Mutational analysis of a nanobody designed against ClpS

The target was the ATP-dependent Clp protease adapter protein ClpS from an unclassified Rhizobium: MSDNDIALKPKARSKPKLDRPKLYKVILVNDDFTPREFVIMVLKAVFRMSEETGYRVMLTAHKLGTSVVVVCAKDIAETKAKEAVDFGKEAGFPLMFVTEPEE

The starting binder was a nanobody (VHH): EVQLQASGGGLVQAGGSLRLSCAASRSLVFVRINGWYRQAPGKQRELVASIRLNGDTDYPDSVKGRFAISRDNAENTVYLQMNSLKPEDTAVYYCNTETFMGEEFWGQGTQVTVSS

Predicted structure:
């Protein structure tokens, strides 16, 4: 698989001084035990990714150690991260998603 | 698409045993849960056994200790071992597969008849 780091879009110019809700990243953390097809399936089921997008997110985590999955409101981010981790627990894999604020 | 084929039903005397099989048309890797259900005439369909991807199993009290679900990933097959059968176990038995995507697949039924 080719490395497609340049697929990221440049940041849009920030908007004027309107107070914005604090957003959180959901981050996929690479591990050596969860099968990649399972990771892709969780990305599709919980985060509504296409097969192709899920594959790219999984490969990014494999290559770089982590991959940002989505940026959203705090409680949505925490709920989806927990749901994804719980899929791994149910399947017997150490699959890990974490949340952190977006600066 | 997954297609499920249930087999192994038949007529058996009370106290006897049967082993049901549910063969899938393709590999079932990363299936969330496999289940066996039964439906007697005039009754609602009820779960009798389930097995999760990690191997965890669950049974209602009516069959616990008598029925055992197992899975053979190499053969794409899920089994239900039924021991100490009673006439009240008489029903059509269905197998079922649920995926982590929320899809649900059902096999055709296989008749189990337990005589006194």
């Amino acid at each position: 698989m080719s490395d497609n780091d340049i697929a990221l879009k440049p940041k849009a110019r920030s908007k004027p001084k309107l107070d914005r809700p604090k957003l959180y990243k959901v981050i996929l953390v690479n591990d050596d035990f969860t099968p990649r097809e399972f990771v892709i399936m969780v990305l599709k089921a919980v985060f509504r990714m296409s097969e192709e997008t899920g594959y790219r997110v999984m490969l990014t985590a494999h290559k770089l150690g982590t991959s940002v999955v989505v940026v959203c409101a705090k409680d949505i981010a925490e709920t989806k991260a927990k749901e994804a981790v719980d899929f791994g627990k149910e399947a017997g894999f150490p699959l890990m998603f974490v949340t952190e604020p977006e600066e | 698409e997954v297609q499920l084929q249930a087999s192994g039903g038949g007529l058996v005397q009370a106290g006897g045993s049967l082993r049901l099989s549910c063969a899938a048309s393709r590999s079932l890797v990363f299936v969330r849960i496999n289940g066996w259900y039964r439906q007697a005439p005039g009754k609602q369909r009820e779960l009798v056994a389930s097995i999760r991807l990690n191997g965890d199993t669950d049974y209602p009290d009516s069959v616990k200790g008598r029925f055992a679900i197992s899975r053979d990933n190499a053969e794409n097959t899920v089994y239900l071992q039924m021991n100490s059968l009673k006439p009240e176990d008489t029903a059509v038995y269905y197998c079922n597969t649920e995926t982590f995507m929320g899809e649900e697949f059902w096999g055709q039924g296989t008749q189990v008849t337990v005589s006194s």

The site on ClpS comprised Glu37, Phe38, Met41, Ala45, Phe87, Lys89, Glu90 and Ala91 in helices, and Pro35, Gly92 and Phe93 in loops. All structures and outcomes described here were computed, and none was tested experimentally. Numbering is sequential along each chain and follows no antibody scheme. Every mutation was made in the nanobody, on the best design so far (the working design), and judged against it.

Variant 1. Asparagine 54 to aspartate altered a CDR2 residue that hydrogen-bonded to the backbone of target Glu90 and rested against Glu90 and Ala91. The variant came out far behind in the prediction, with no reliable binding mode. Aspartate cannot donate the amide's hydrogen bond, and its negative charge was probably unwelcome beside a glutamate.

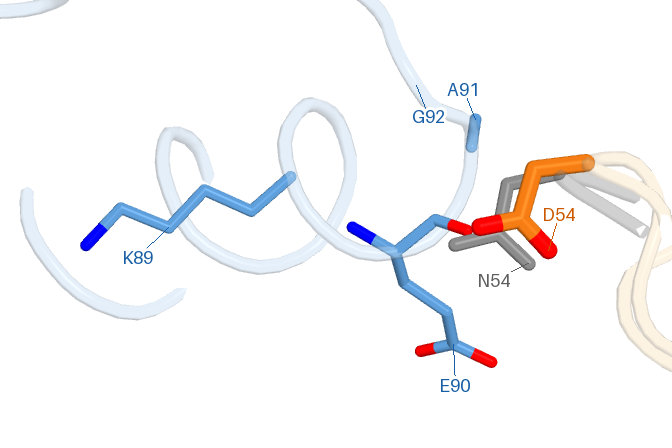
Asparagine 54 to aspartate, laid onto the earlier design's pose near target Lys89, Glu90, Ala91 and Gly92, with the old side chain gray, the new one orange and target residues blue. Dashes in these pictures mark polar contacts in a single prediction; the description keeps to bonds found in a majority of the models.

Variant 2. Arginine 52 to asparagine, also in CDR2, replaced a side chain that lay against target Glu90 and formed a salt bridge with it. Predicted binding was much worse, and the nanobody could not be placed with confidence. This particular design may have relied on the charge pair to hold its position.

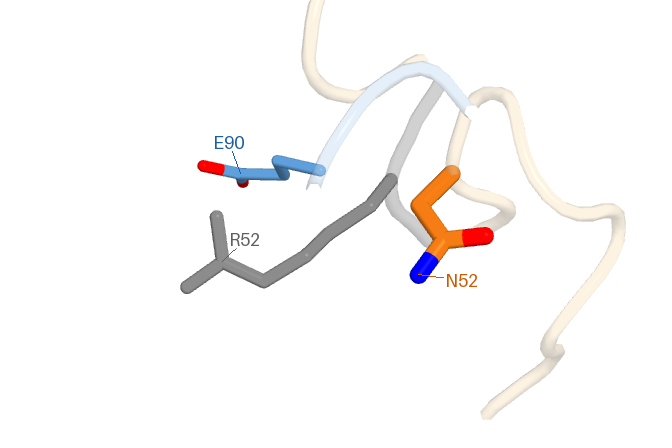
Arginine 52 to asparagine, with target Glu90.

Variant 3. Phenylalanine 100 to tyrosine added a hydroxyl to the CDR3 ring that sat against target Phe38, Met41 and Phe87. The modelled interaction became far weaker, and no dependable complex emerged. These nonpolar neighbours probably offered the hydroxyl neither room nor a good hydrogen-bonding partner.

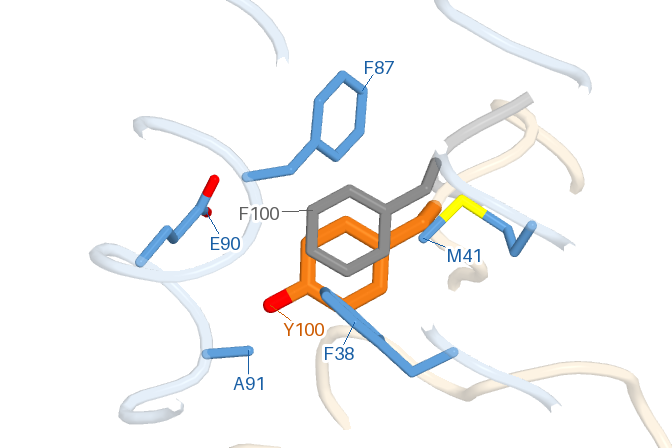
Phenylalanine 100 to tyrosine, among target Phe38, Met41, Phe87, Glu90 and Ala91.

Variant 4. In CDR1, Arg32 also lay against target Glu90 in a salt bridge. Mutating arginine 32 to tyrosine left the design far behind in the prediction, its placement uncertain. A neutral, rigid ring was presumably a poor substitute for a flexible, positive side chain facing a carboxylate.

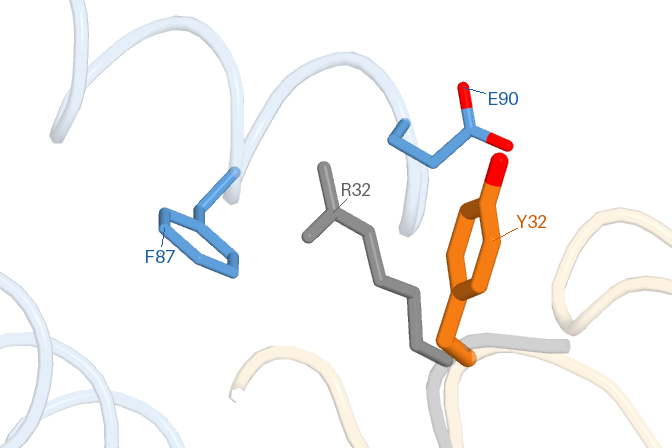
Arginine 32 to tyrosine, beside target Phe87 and Glu90.

Variant 5. Phenylalanine 100 to methionine put a flexible chain in place of the CDR3 ring touching target Phe38, Met41 and Phe87. The variant was predicted to bind much worse and had no trustworthy pose. Taken with the tyrosine result, this suggested that the patch needed the shape of a plain aromatic ring as well as hydrophobicity.

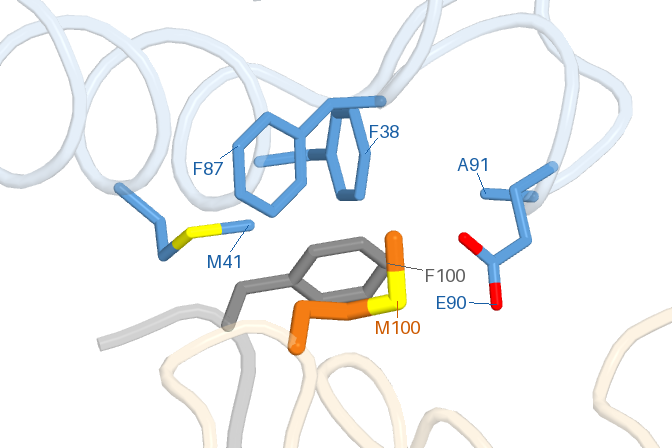
Phenylalanine 100 to methionine, among target Phe38, Met41, Phe87, Glu90 and Ala91.

Variant 6. Glutamate 98 to arginine reversed the charge of a CDR3 residue that had no persistent contact with ClpS. It came out ahead in the prediction and became the working design. Arg98 made no lasting contact either, so contacts did not explain the gain. A more positive binder may have suited a site containing target Glu37 and Glu90.

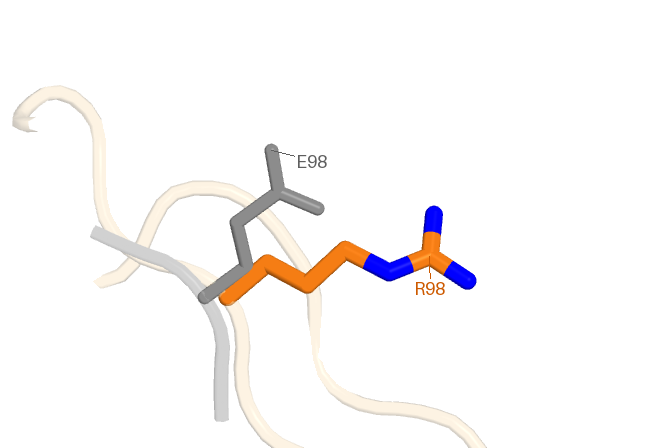
Glutamate 98 to arginine, with no target residue close enough to be drawn.

Variant 7. Phenylalanine 30 to asparagine replaced a CDR1 ring then resting on target Pro35, Glu37 and Phe38. The modelled interaction weakened. Asn30 hydrogen-bonded to the Glu37 backbone and touched Met41. Binder Ser27 gained a hydrogen bond to Glu37, Val29 reached the same residue and Leu53 met Phe38, while Arg52 no longer packed against Glu90. The additions apparently did not repay the loss of a hydrophobic side chain at position 30.

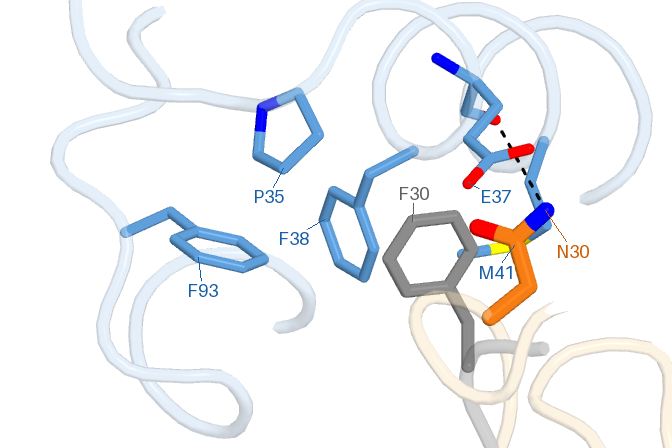
Phenylalanine 30 to asparagine, near target Pro35, Glu37, Phe38, Met41 and Phe93.

Variant 8. Leucine 53 to glycine removed a CDR2 side chain that touched target Ala91. The variant was predicted to bind better and was carried forward with Arg98. Gly53 formed a main-chain hydrogen bond with the Glu90 backbone, and the Asn54 side chain switched from the backbone of Glu90 to that of Lys89. Binder Val29 met Phe93, Phe30 traded Phe38 for Met41, and Met101 left target Lys44. Glycine's small size and backbone freedom probably let CDR2 settle against the target's main chain.

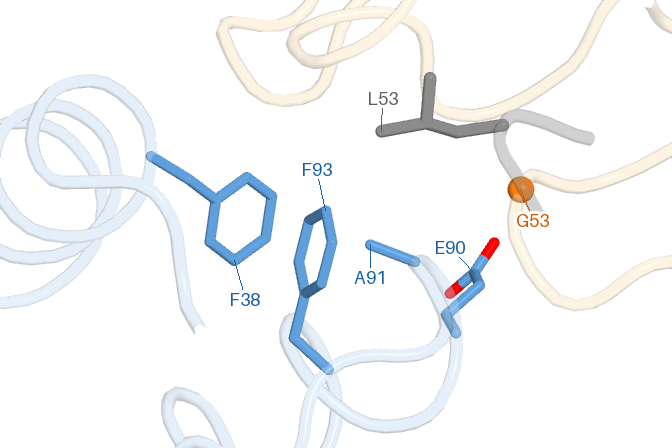
Leucine 53 to glycine, near target Phe38, Glu90, Ala91 and Phe93.

Variant 9. Asparagine 54 to arginine changed a CDR2 residue now hydrogen-bonded to the target backbone at Lys89 and, through its own main chain, at Glu90, which it also lay against. The design fell far behind in the prediction. Arg54 kept the Glu90 contacts but lost the Lys89 bond and formed no salt bridge. The position seemed to need a short hydrogen-bond donor more than a positive charge.

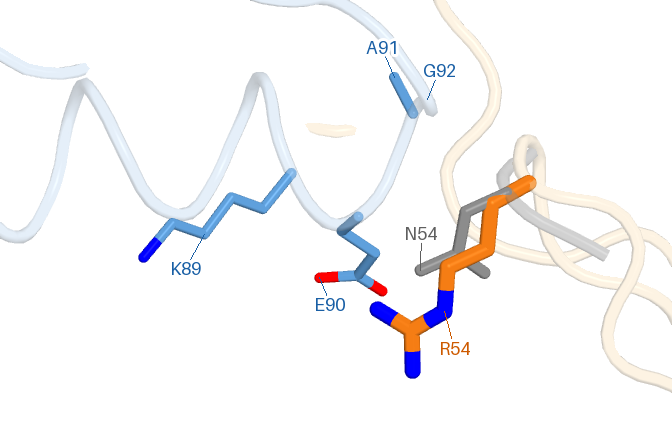
Asparagine 54 to arginine, beside target Lys89, Glu90, Ala91 and Gly92.

Variant 10. Glycine 53 to serine added a small side chain where the CDR2 backbone bonded to that of target Glu90. The modelled interaction weakened sharply, leaving no credible docked arrangement. Even serine may have been incompatible with the loop shape that glycine allowed.

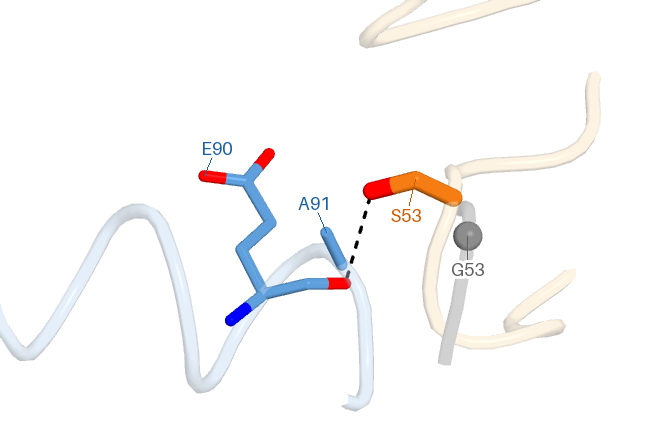
Glycine 53 to serine, beside target Glu90 and Ala91.

Variant 11. Valine 29 to phenylalanine enlarged a CDR1 residue that touched target Phe93. Binding was predicted to be far worse. The ring retained Phe93 and also reached Pro35 and Phe38, so the contacts did not account for the decline. Its bulk may have strained the loop.

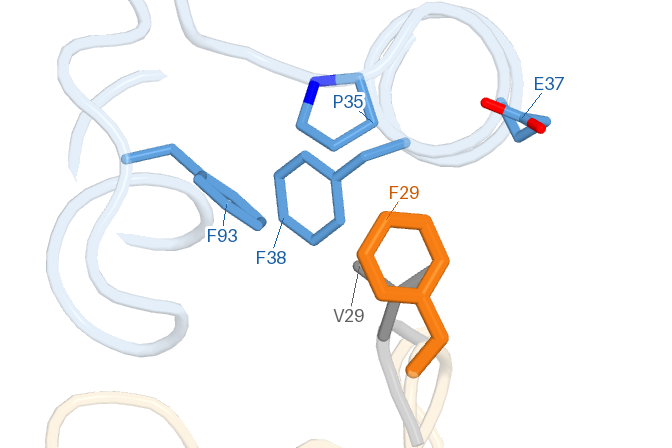
Valine 29 to phenylalanine, near target Pro35, Glu37, Phe38 and Phe93.

Variant 12. Isoleucine 33 to phenylalanine changed a CDR1 residue that only grazed target Glu90. This variant came out far behind in the prediction. Phe33 had no lasting contact with ClpS, and binder Val29 lost its hold on target Phe93. The larger side chain may have disturbed the packing that supported CDR1.

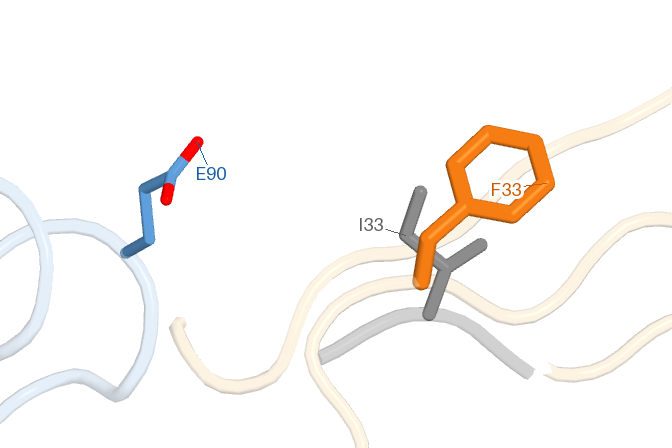
Isoleucine 33 to phenylalanine, with target Glu90.

Variant 13. Asparagine 54 to proline replaced the CDR2 residue bonded to the backbone of target Lys89 and Glu90. Predicted binding dropped steeply, and the pose was unreliable. Proline has neither a side-chain donor nor a backbone NH, and it restricts the chain, any of which could have disrupted this pairing.

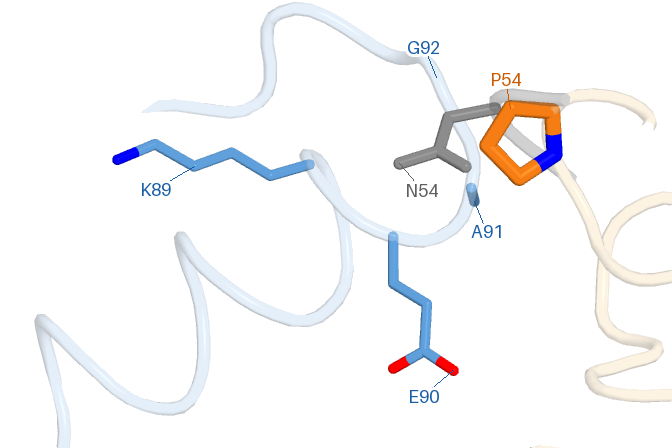
Asparagine 54 to proline, beside target Lys89, Glu90, Ala91 and Gly92.

Variant 14. Glycine 53 to methionine placed a long side chain at the CDR2 main-chain contact with target Glu90. The modelled interaction was much weaker. Met53 touched Ala91 and Phe93, but the backbone hydrogen bond disappeared. Binder Phe30 regained Phe38, Met101 shifted from Ala45 to Lys44, and Val29 lost Phe93. This partial return to the arrangement seen with leucine suggested that a side chain here prevented the closer backbone fit.

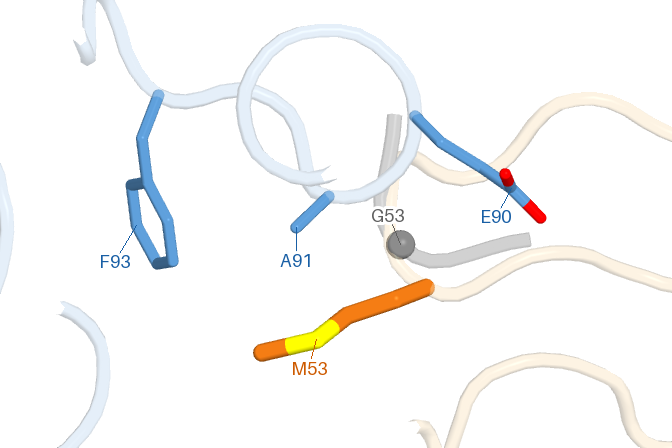
Glycine 53 to methionine, near target Glu90, Ala91 and Phe93.

Variant 15. Phenylalanine 30 to leucine reduced the CDR1 side chain now lying on target Glu37 and Met41. The prediction put this variant far ahead, and it became the working design, retaining Gly53 and Arg98. Leu30 kept those contacts and added Phe38, while binder Val29 reached Pro35. Leucine probably fitted the helix surface better than the ring did, while preserving the hydrophobic character that asparagine lacked.

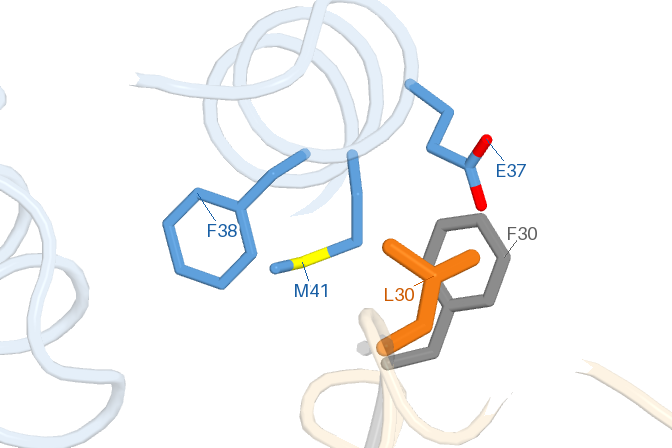
Phenylalanine 30 to leucine, against target Glu37, Phe38 and Met41.

Variant 16. Arginine 52 to asparagine was tried in this new background, where the CDR2 arginine still lay against target Glu90 in a salt bridge. Predicted binding was essentially unchanged, and the working design kept arginine. Asn52 touched Glu90 without the charge pair, and binder Asn54 lost its Lys89 bond but met Gly92. The contrast with variant 2 suggested that the intervening mutations had made this salt bridge dispensable.

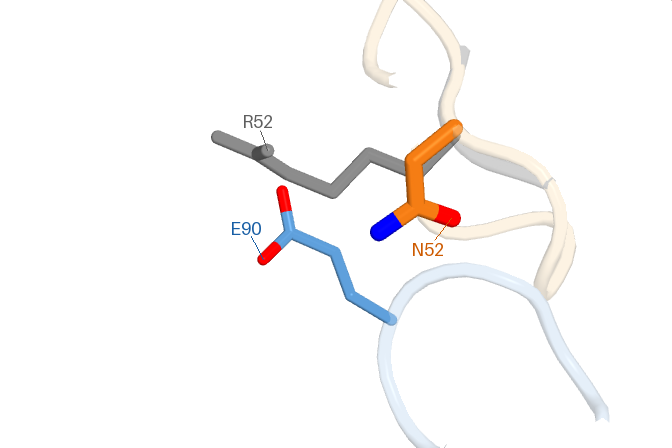
Arginine 52 to asparagine, beside target Glu90.

Variant 17. Arginine 32 to histidine shortened the CDR1 side chain that rested on target Glu90 and paired with its charge. The variant was predicted to bind worse. His32 still touched Glu90 but offered a hydrogen bond in place of the salt bridge. As with tyrosine, a largely neutral ring seemed unable to match arginine's charge and reach.

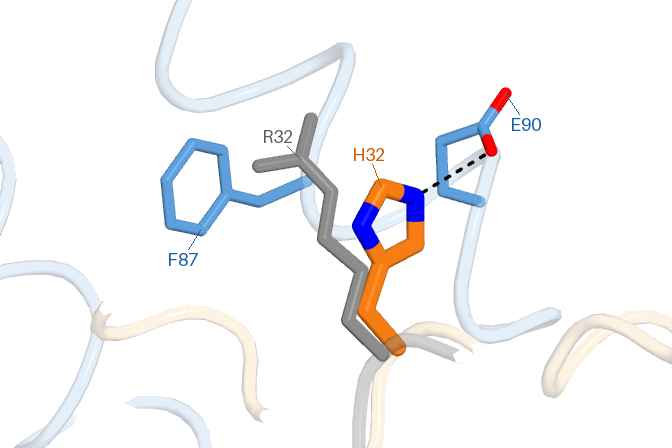
Arginine 32 to histidine, beside target Phe87 and Glu90.

Variant 18. Serine 27 to lysine put a positive charge at a CDR1 position that just brushed target Glu37. The modelled interaction became weaker. Lys27 lay against Glu37 and formed a salt bridge, but binder Val29 lost Pro35 and Phe38, and Phe100 lost Glu90. The peripheral charge pair probably gained less than the disturbed packing cost.

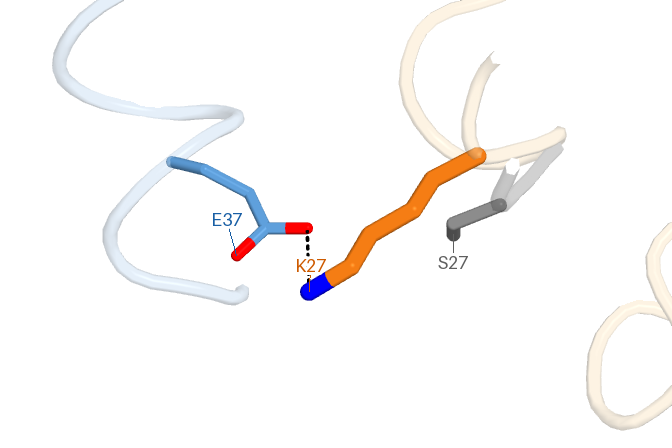
Serine 27 to lysine, with target Glu37.

Variant 19. Asparagine 54 to aspartate was revisited, with the CDR2 asparagine now bonded to the backbone of target Lys89 and Glu90 and resting against the latter. It came out behind in the prediction, by a smaller margin than in variant 1. Asp54 kept the main-chain bond and packing with Glu90 but lost the Lys89 bond, as Arg54 had. The loss of the amide donor, together with a negative charge near Glu90, was the likely cause.

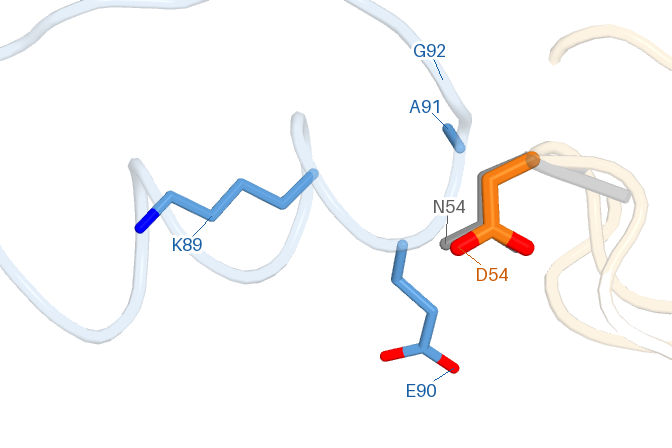
Asparagine 54 to aspartate, near target Lys89, Glu90, Ala91 and Gly92.

The best design overall was variant 15, which combined glutamate 98 to arginine, leucine 53 to glycine and phenylalanine 30 to leucine. It had a confidently modelled interface and was predicted to bind far better than the starting nanobody.

Its sequence was: EVQLQASGGGLVQAGGSLRLSCAASRSLVLVRINGWYRQAPGKQRELVASIRGNGDTDYPDSVKGRFAISRDNAENTVYLQMNSLKPEDTAVYYCNTRTFMGEEFWGQGTQVTVSS

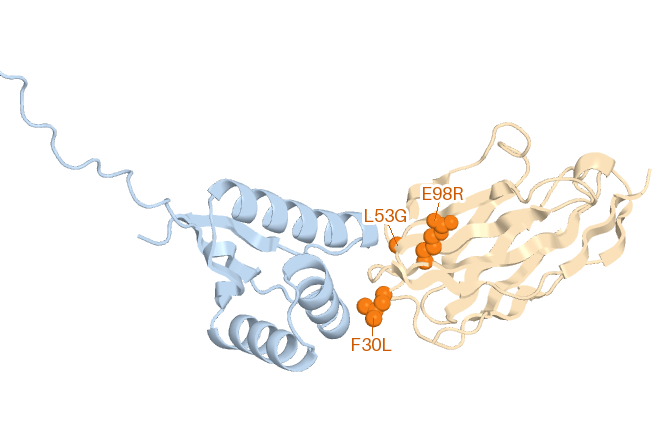
The whole final complex, with the target pale blue, the binder pale orange and the side chains that differ from the start as orange spheres.

The predictions favored a binder that covered the target's nonpolar surface with closely fitted side chains. Binder Phe100 supplied a plain aromatic ring against Phe38, Met41 and Phe87, and Leu30 a medium-sized aliphatic group against Glu37, Phe38 and Met41. Compact Val29 lay beside Pro35, while Met101, which was never varied, covered Met41 and Ala45.

Around target Glu90, the predictions favored a positive arginine at binder position 32, glycine at 53 for backbone pairing, and a short, neutral amide at 54 to bond with the Lys89 backbone. The Arg52 salt bridge mattered in the starting design but appeared replaceable in the final one. Arginine was preferred to glutamate at 98, without direct contact.

The changes to avoid, by these predictions, were tyrosine or methionine at 100, a polar residue at 30, bulky rings at 29 or 33, neutral rings at 32, a side chain at 53, and charge or proline at 54. Reaching for target Glu37 with lysine at 27 was also disfavored, showing that an added salt bridge did not guarantee stronger predicted binding.